Designing a minibinder against a Micromonospora methyltransferase

The site on this class I SAM-dependent methyltransferase from Micromonospora zamorensis poses two chemical problems at once. An exposed strand edge offers backbone groups that need hydrogen-bond partners, while beside it lies an aromatic and aliphatic surface, bordered by charges, that calls for closely fitting side chains. All structures and binding effects described here are computed, and none has been measured.

The target sequence is: MTTSLGSGSTSWAVFPWCSATWQRCFGTGRLEPYLATRGLTPWGVDLSPEMIRVARRDHATFRFDVADLRELPFEDASLVGVVCWYSLIFLAPADRPAAYGELCRVVKPGGYLVTAFKAGPSQVRRAGGSTNLGVEFDLYWQTPQEMERSVTDAGFTTVFWGGVPADGPDSPAQGYLLAQKA

The 67-residue starting binder is: KEIEFTFKGAKKLSPPVLLALVLIYFDIEALIKKYDIDIEFEDGKVLNDEEFKKELEKFDKDFLENF

Folding the sequences together gives this model.
Amino acid sequence: MTTSLGSGSTSWAVFPWCSATWQRCFGTGRLEPYLATRGLTPWGVDLSPEMIRVARRDHATFRFDVADLRELPFEDASLVGVVCWYSLIFLAPADRPAAYGELCRVVKPGGYLVTAFKAGPSQVRRAGGSTNLGVEFDLYWQTPQEMERSVTDAGFTTVFWGGVPADGPDSPAQGYLLAQKA
Amino acid sequence: KEIEFTFKGAKKLSPPVLLALVLIYFDIEALIKKYDIDIEFEDGKVLNDEEFKKELEKFDKDFLENF
């Protein structure tokens, strides 16, 4: 008998950001069997069509769609939980209310948000030098206090925090948050 | 280096909490092993890598079989 994490929907949304983050979380092949034995069906979304193409190639048994965090392709209260793994650093502060609002909208009452983020001063970071595409873009770190305020304002309650300290000025701390929708 | 978890409602590791901890462990596993880092919780409990995995095993026997 398979034990599910809840009644009804077993879908979770996964928001991998880049191939390195994806490989760290989901590319090892260890997590997919674990989720399946718990009755969880990942439904991945990413703004990048190329990342979705790679995800579909590498994980053909799971669903992936191109989507924007500010307008998620899920019905109200349709998901038992959402995983946001380093996806929120691309949201300028002005866009955060829309994105956190969408995360709360799609999760069932009693459902969960789990997220990993770069924990640092709330300021813009210029990036893009790590790609061969010659594209530069902005990254927006968040303090743990800003993250907790954002999820609380959207309708979540904090369950626990985690953190890994910074390793130098260019290697920010990593933050982890589990929150529950009321 | 110090890894800190603030864990409200510490008397239960429900399935959603377990999933979150597994995801976090995969994210930091290399750091724990490279620097021999201990995991410290808000209630003062400190666990090394092996102790942390054993705590997860108490709540989900399949965890070790899948990882």

The binder lays its first strand along target residues Val159 to Gly163 and sets its first helix against the target's Trp85, Phe160 and Tyr176. Each candidate mutates the parent sequence, the best design so far. Mutated residues always belong to the binder, and the residues they touch belong to the target.

The first candidate carries N66Y and F67I, at C-terminal positions with no lasting target contact. Predicted binding is essentially unchanged. Tyr66 reaches Pro33 and Tyr34 and makes a backbone hydrogen bond to Arg30, but these additions bring no evident benefit and are not kept.

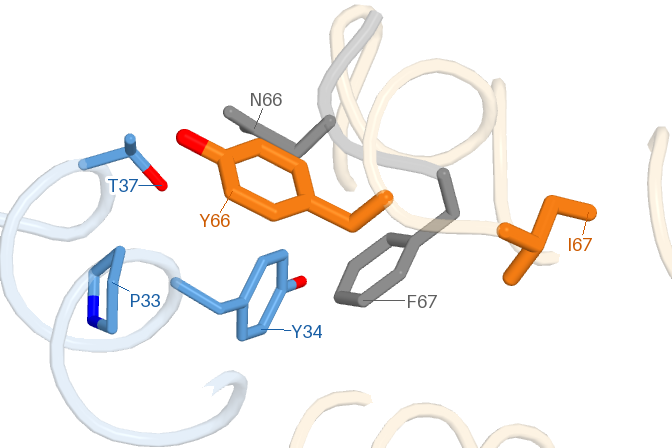
N66Y and F67I near target Pro33, Tyr34 and Thr37, with the old binder overlaid on the new pose, old side chains gray, new ones orange and target residues blue. Here and below, any dashes link polar atoms that lie close in one sampled model; only those that persist from model to model count as bonds in the text.

Next, F67I is paired with T6E. Thr6 rests against Trp161 and pairs with its backbone. Predicted binding again holds level. Glu6 keeps both interactions and adds a hydrogen bond to Trp161, suggesting that this strand position tolerates different side chains. The parent sequence stays.

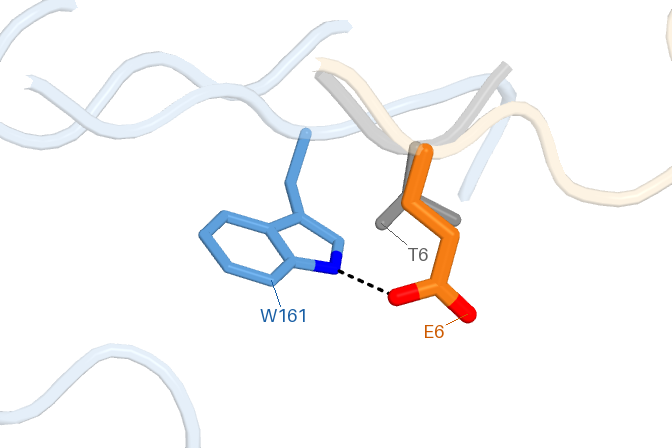
T6E beside target Trp161.

E4K and P15L alter a strand residue paired with the backbone of Gly163 and a helix residue with no steady contact. The pair leaves predicted binding about the same and is set aside. Lys4 trades the backbone bond for contact with Trp161, and Leu15 meets Arg38 and Leu40, so gains and losses may cancel.

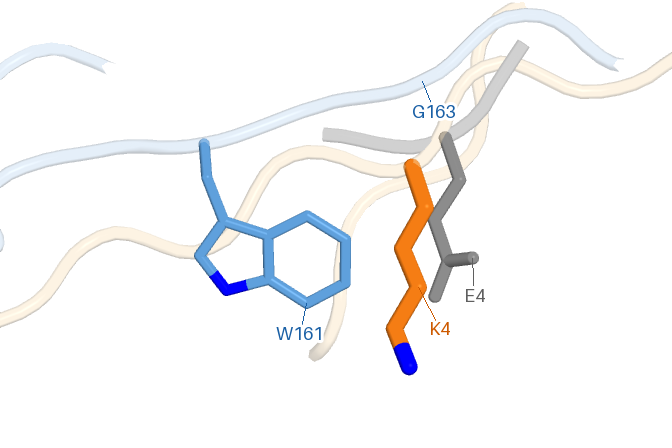
E4K with target Trp161 and Gly163.

T6Y revisits the threonine on Trp161, while L23I changes a leucine lying against Leu31, Val83 and Trp85. This candidate is predicted to boost binding and becomes the parent sequence. Ile23 keeps the same partners. Tyr6 spans Trp161 to Gly163, its backbone now pairing with Gly163, and binder Phe5 gains Gly163 and Tyr176. Broader coverage of the strand edge may help, though neither mutation is tested alone.

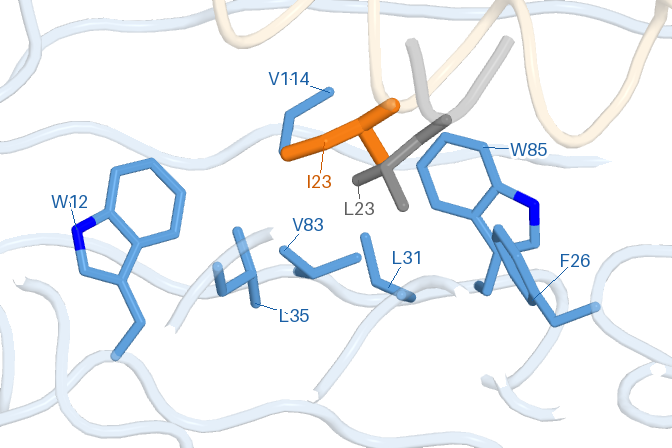
L23I among target Leu31, Val83, Trp85 and their neighbors.

L19I and A20G act on the helix, where Leu19 touches Leu5 and Trp12, and Ala20 sits against Val114, Phe160 and Leu178. Predicted binding is reduced. Ile19 exchanges Trp12 for Arg38, and Gly20 only grazes Val114. Removing the methyl group probably leaves a gap, and glycine also tends to destabilize helices.

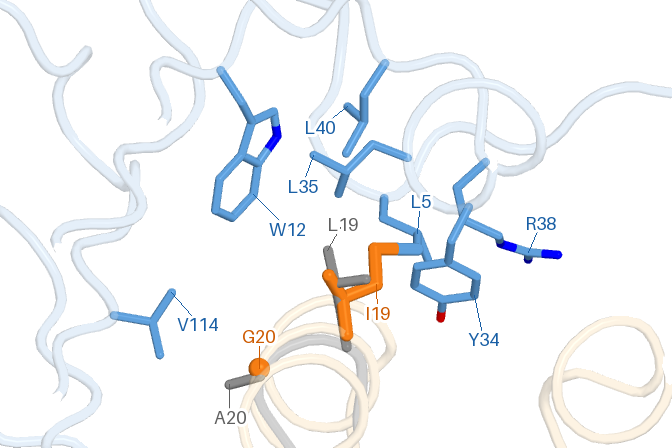
L19I and A20G with target Leu5, Trp12, Arg38 and Val114.

P15L and P16Q replace both prolines at the start of that helix. Pro15 brushes Ser4 and Leu5, while Pro16 lies against Leu5 and Tyr112. Predicted binding falls sharply, and the binder cannot be placed reliably. Since P15L was tolerated in the earlier background, suspicion falls on Pro16 or on losing both rigid rings together.

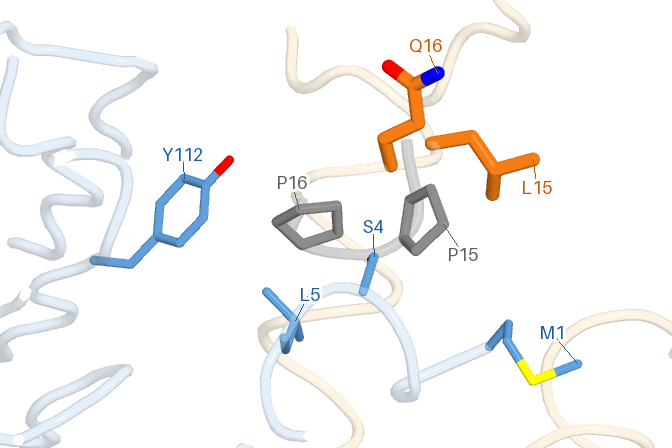
P15L and P16Q overlaid on the earlier design's pose, near target Ser4, Leu5 and Tyr112.

K8F and D60I exchange two charges for hydrophobic groups. Lys8 now pairs with the backbone of Trp161, while Asp60 hydrogen-bonds to Tyr34 and forms a salt bridge with Arg38. The combination is predicted to diminish binding severely. No trustworthy complex emerges, so contacts cannot show which mutation is responsible.

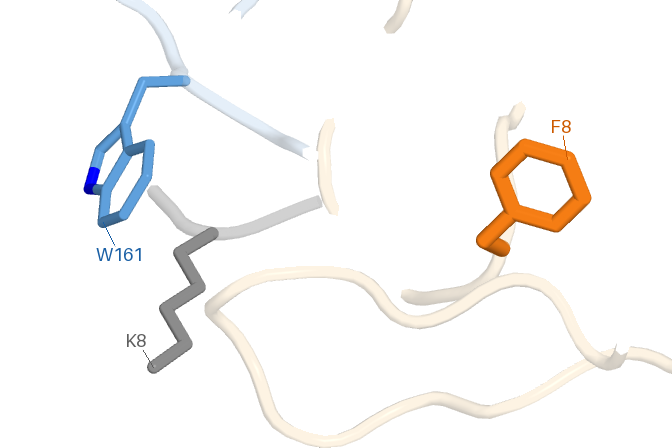
K8F overlaid on the earlier design's pose, beside target Trp161.

D60P removes the same aspartate, alongside F67I at a phenylalanine that now touches Arg30. Predicted binding scarcely moves, and the parent sequence stands. Pro60 only skims Arg38 and Ile67 finds Val80, while binder Phe59 and Leu64 pick up Tyr34 and Leu40. The salt bridge appears dispensable, perhaps because these neighbors compensate.

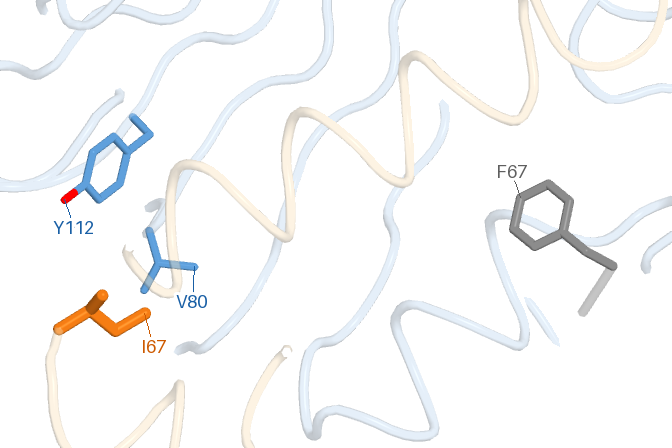
F67I near target Val80 and Tyr112, with the old binder overlaid on the new pose.

E4W and I24Y introduce large aromatics. Glu4 lightly contacts Gly163 to Pro165, and Ile24 nestles among Trp85, Phe160 and Tyr176. Predicted binding declines. Trp4 meets Pro165, and Tyr24 adds Val114 and hydrogen bonds to the backbone of Thr115 and Leu177, but binder Tyr6 loses its pairing with Gly163. The added bulk may displace the strand.

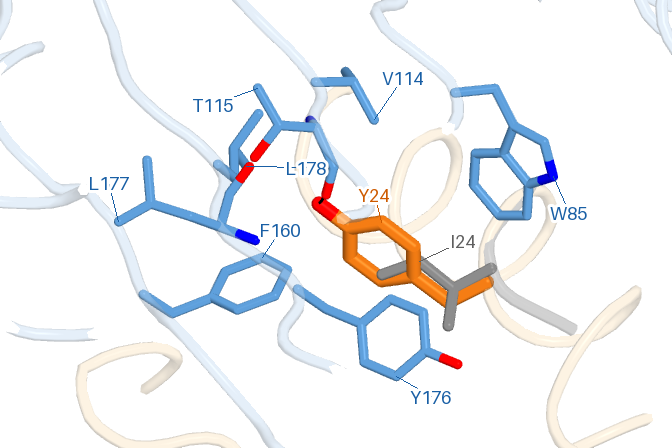
I24Y among target Trp85, Val114, Thr115, Phe160, Tyr176 and Leu177.

Y6F takes the hydroxyl from the tyrosine covering Trp161 to Gly163, and P16K replaces the proline on Leu5 and Tyr112. Together they are predicted to diminish binding. Phe6 retains the backbone bond but loses Gly162, while Lys16 touches Trp12 and Tyr112. A flexible, charged chain may suit this spot less well than proline, although Y6F could contribute.

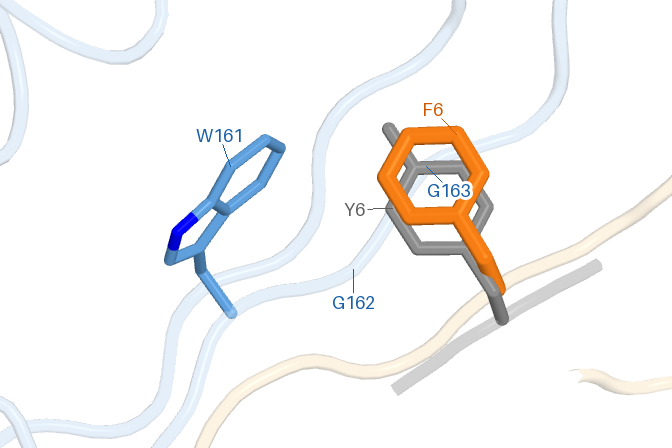
Y6F along target Trp161, Gly162 and Gly163.

K8A and F67L shorten the lysine paired with Trp161 and replace the phenylalanine on Arg30. Predicted binding is effectively unchanged, and neither is adopted. Ala8 keeps the backbone bond and Leu67 makes one to Arg30. Position 8 seems to contribute mainly through its main chain.

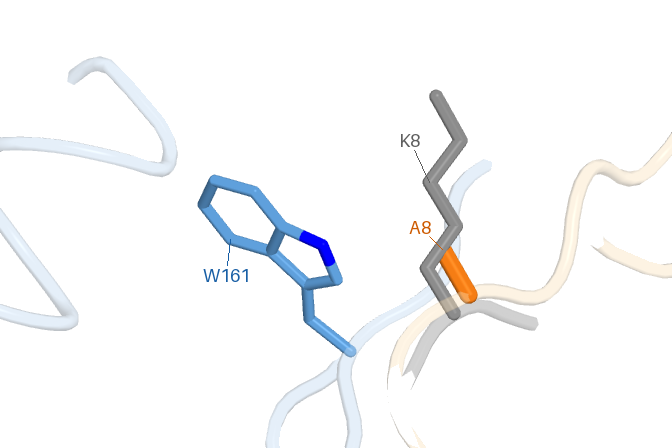
K8A beside target Trp161.

I28V trims a residue resting on Tyr176, and D60N neutralizes the aspartate at Tyr34 and Arg38. Here predicted binding is reduced. Val28 touches Val164 and Tyr176, Asn60 hardly reaches Tyr34, and binder Ile23 and Phe26 lose Val83 and Arg30. Because proline was tolerated at 60, lost charge alone is an unconvincing explanation; the smaller valine may reseat the helix.

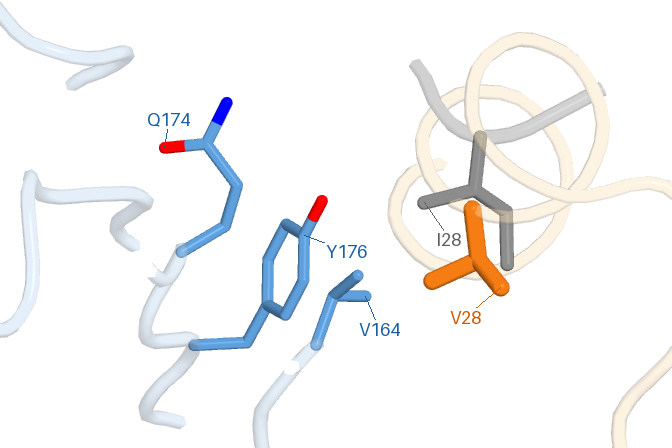
I28V with target Val164, Gln174 and Tyr176.

F5Y adds a hydroxyl to a ring touching Gly163, Val164 and Tyr176, while I24M changes the isoleucine among Trp85, Phe160 and Tyr176. The result is weaker predicted binding. Tyr5 keeps only Val164 and Met24 only Tyr176, suggesting that both fit this hydrophobic surface less snugly.

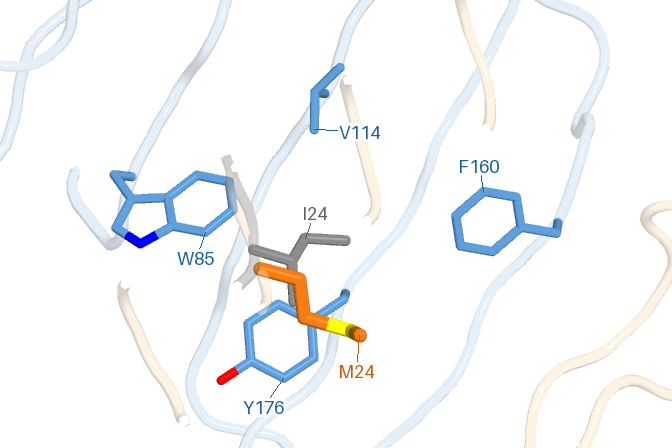
I24M with target Trp85, Val114, Phe160 and Tyr176.

L21V shortens a leucine on Phe160, and F26Q replaces a ring contacting the target's Phe26, Arg30, Leu31 and Tyr34. This pair is predicted to diminish binding. Val21 still reaches Phe160, but Gln26 retains only the target's Phe26, so lost aromatic coverage is the likelier cause.

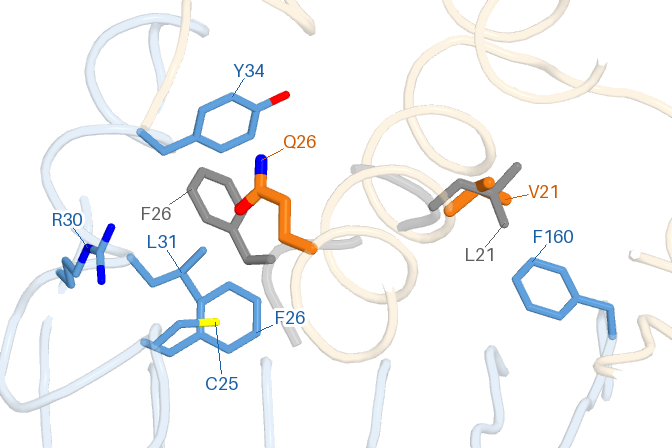
L21V and F26Q with target Phe26, Arg30, Leu31, Tyr34 and Phe160.

Y6F returns with P16L, again changing the tyrosine along Trp161 to Gly163 and the proline on Leu5 and Tyr112. Predicted binding drops. Phe6 makes only glancing contact, whereas Leu16 keeps both partners and adds Val80. Hydrophobicity at 16 may be no substitute for proline's shape, but the accompanying Y6F leaves that unresolved.

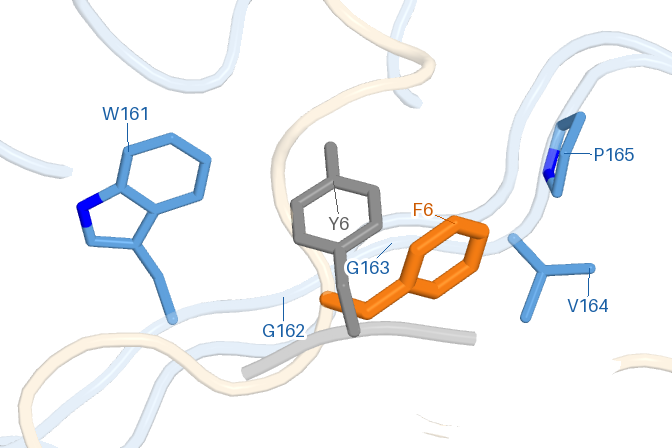
Y6F beside target residues Trp161 to Pro165.

I24L and F26A alter the isoleucine in the aromatic pocket and the ring lying across the target's Phe26, Arg30, Leu31 and Tyr34. Predicted binding is reduced despite new salt bridges elsewhere. Leu24 loses Trp85, Ala26 reaches only Cys25 and Phe26, and binder Tyr6 again loses its backbone bond. Both mutations plausibly loosen the helix's fit.

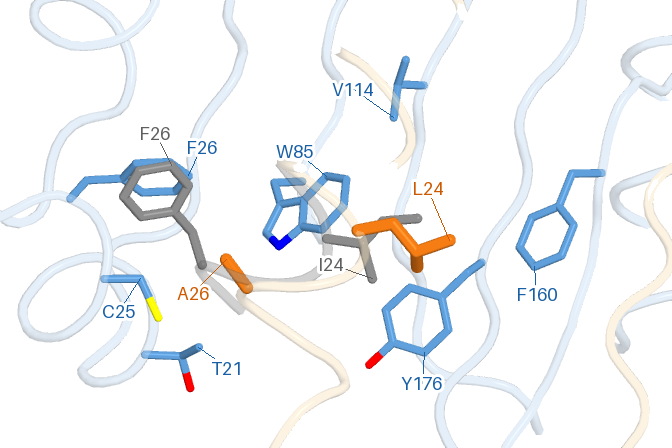
I24L and F26A with target Cys25, Phe26, Trp85, Phe160 and Tyr176.

L31F enlarges a leucine that just brushes Val164 and Gln174, and I39V trims a second-strand residue with no persistent target contact. Predicted binding is greatly improved, and both mutations are kept. Phe31 settles against Val164, while Val39 stays out of the interface. The first strand also shifts: binder Lys1 meets Pro165, Ile3 meets Val164, and Glu4 regains its backbone bond to Gly163, as Phe5 leaves its former partners. The larger ring may help seat the helix and strand together, though I39V could act through the binder's fold.

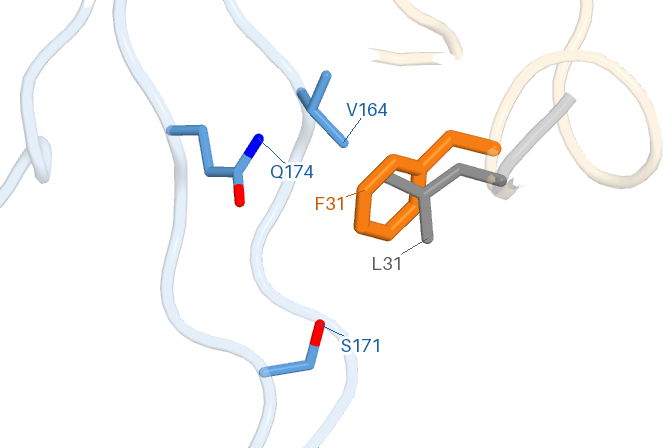
L31F with target Val164, Ser171 and Gln174.

This candidate is the best overall. It carries T6Y, L23I, L31F and I39V, has a confidently modelled interface, and is predicted to bind far better than the starting design.

Its sequence is: KEIEFYFKGAKKLSPPVLLALVIIYFDIEAFIKKYDIDVEFEDGKVLNDEEFKKELEKFDKDFLENF

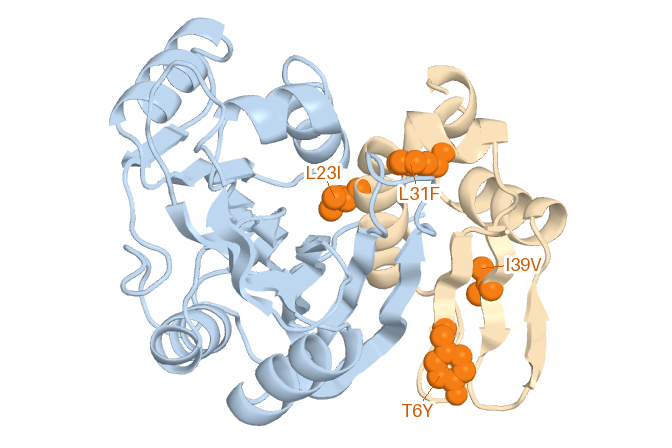
The final complex, with the target pale blue, the binder pale orange and side chains that differ from the start as orange spheres.

The predictions favor a strand whose residues 4, 6 and 8 pair with the backbone of the target's Gly163, Trp161 and Val159, with tyrosine at 6. On the binder's helix they favor proline at 16 against Tyr112, a small alanine at 20 against Val114, isoleucines at 23, 24 and 28 along the surface formed by Trp85, Phe160 and Tyr176, and phenylalanines at 26 and 31 against Tyr34 and Val164 respectively. Binder Asp27, never varied, hydrogen-bonds to the target's Trp85, Tyr86 and Tyr176, while binder Glu29 and Lys34 form salt bridges with Arg30 and Asp167.

The mutations to avoid, with the caution that all were tested in pairs, are those that replace the binder's Pro16, strip the methyl from Ala20, reshape Ile24 or remove the ring at 26. Extra contacts from the binder's C-terminus bring little predicted gain; the models favor a close hydrophobic fit beside a well-paired strand.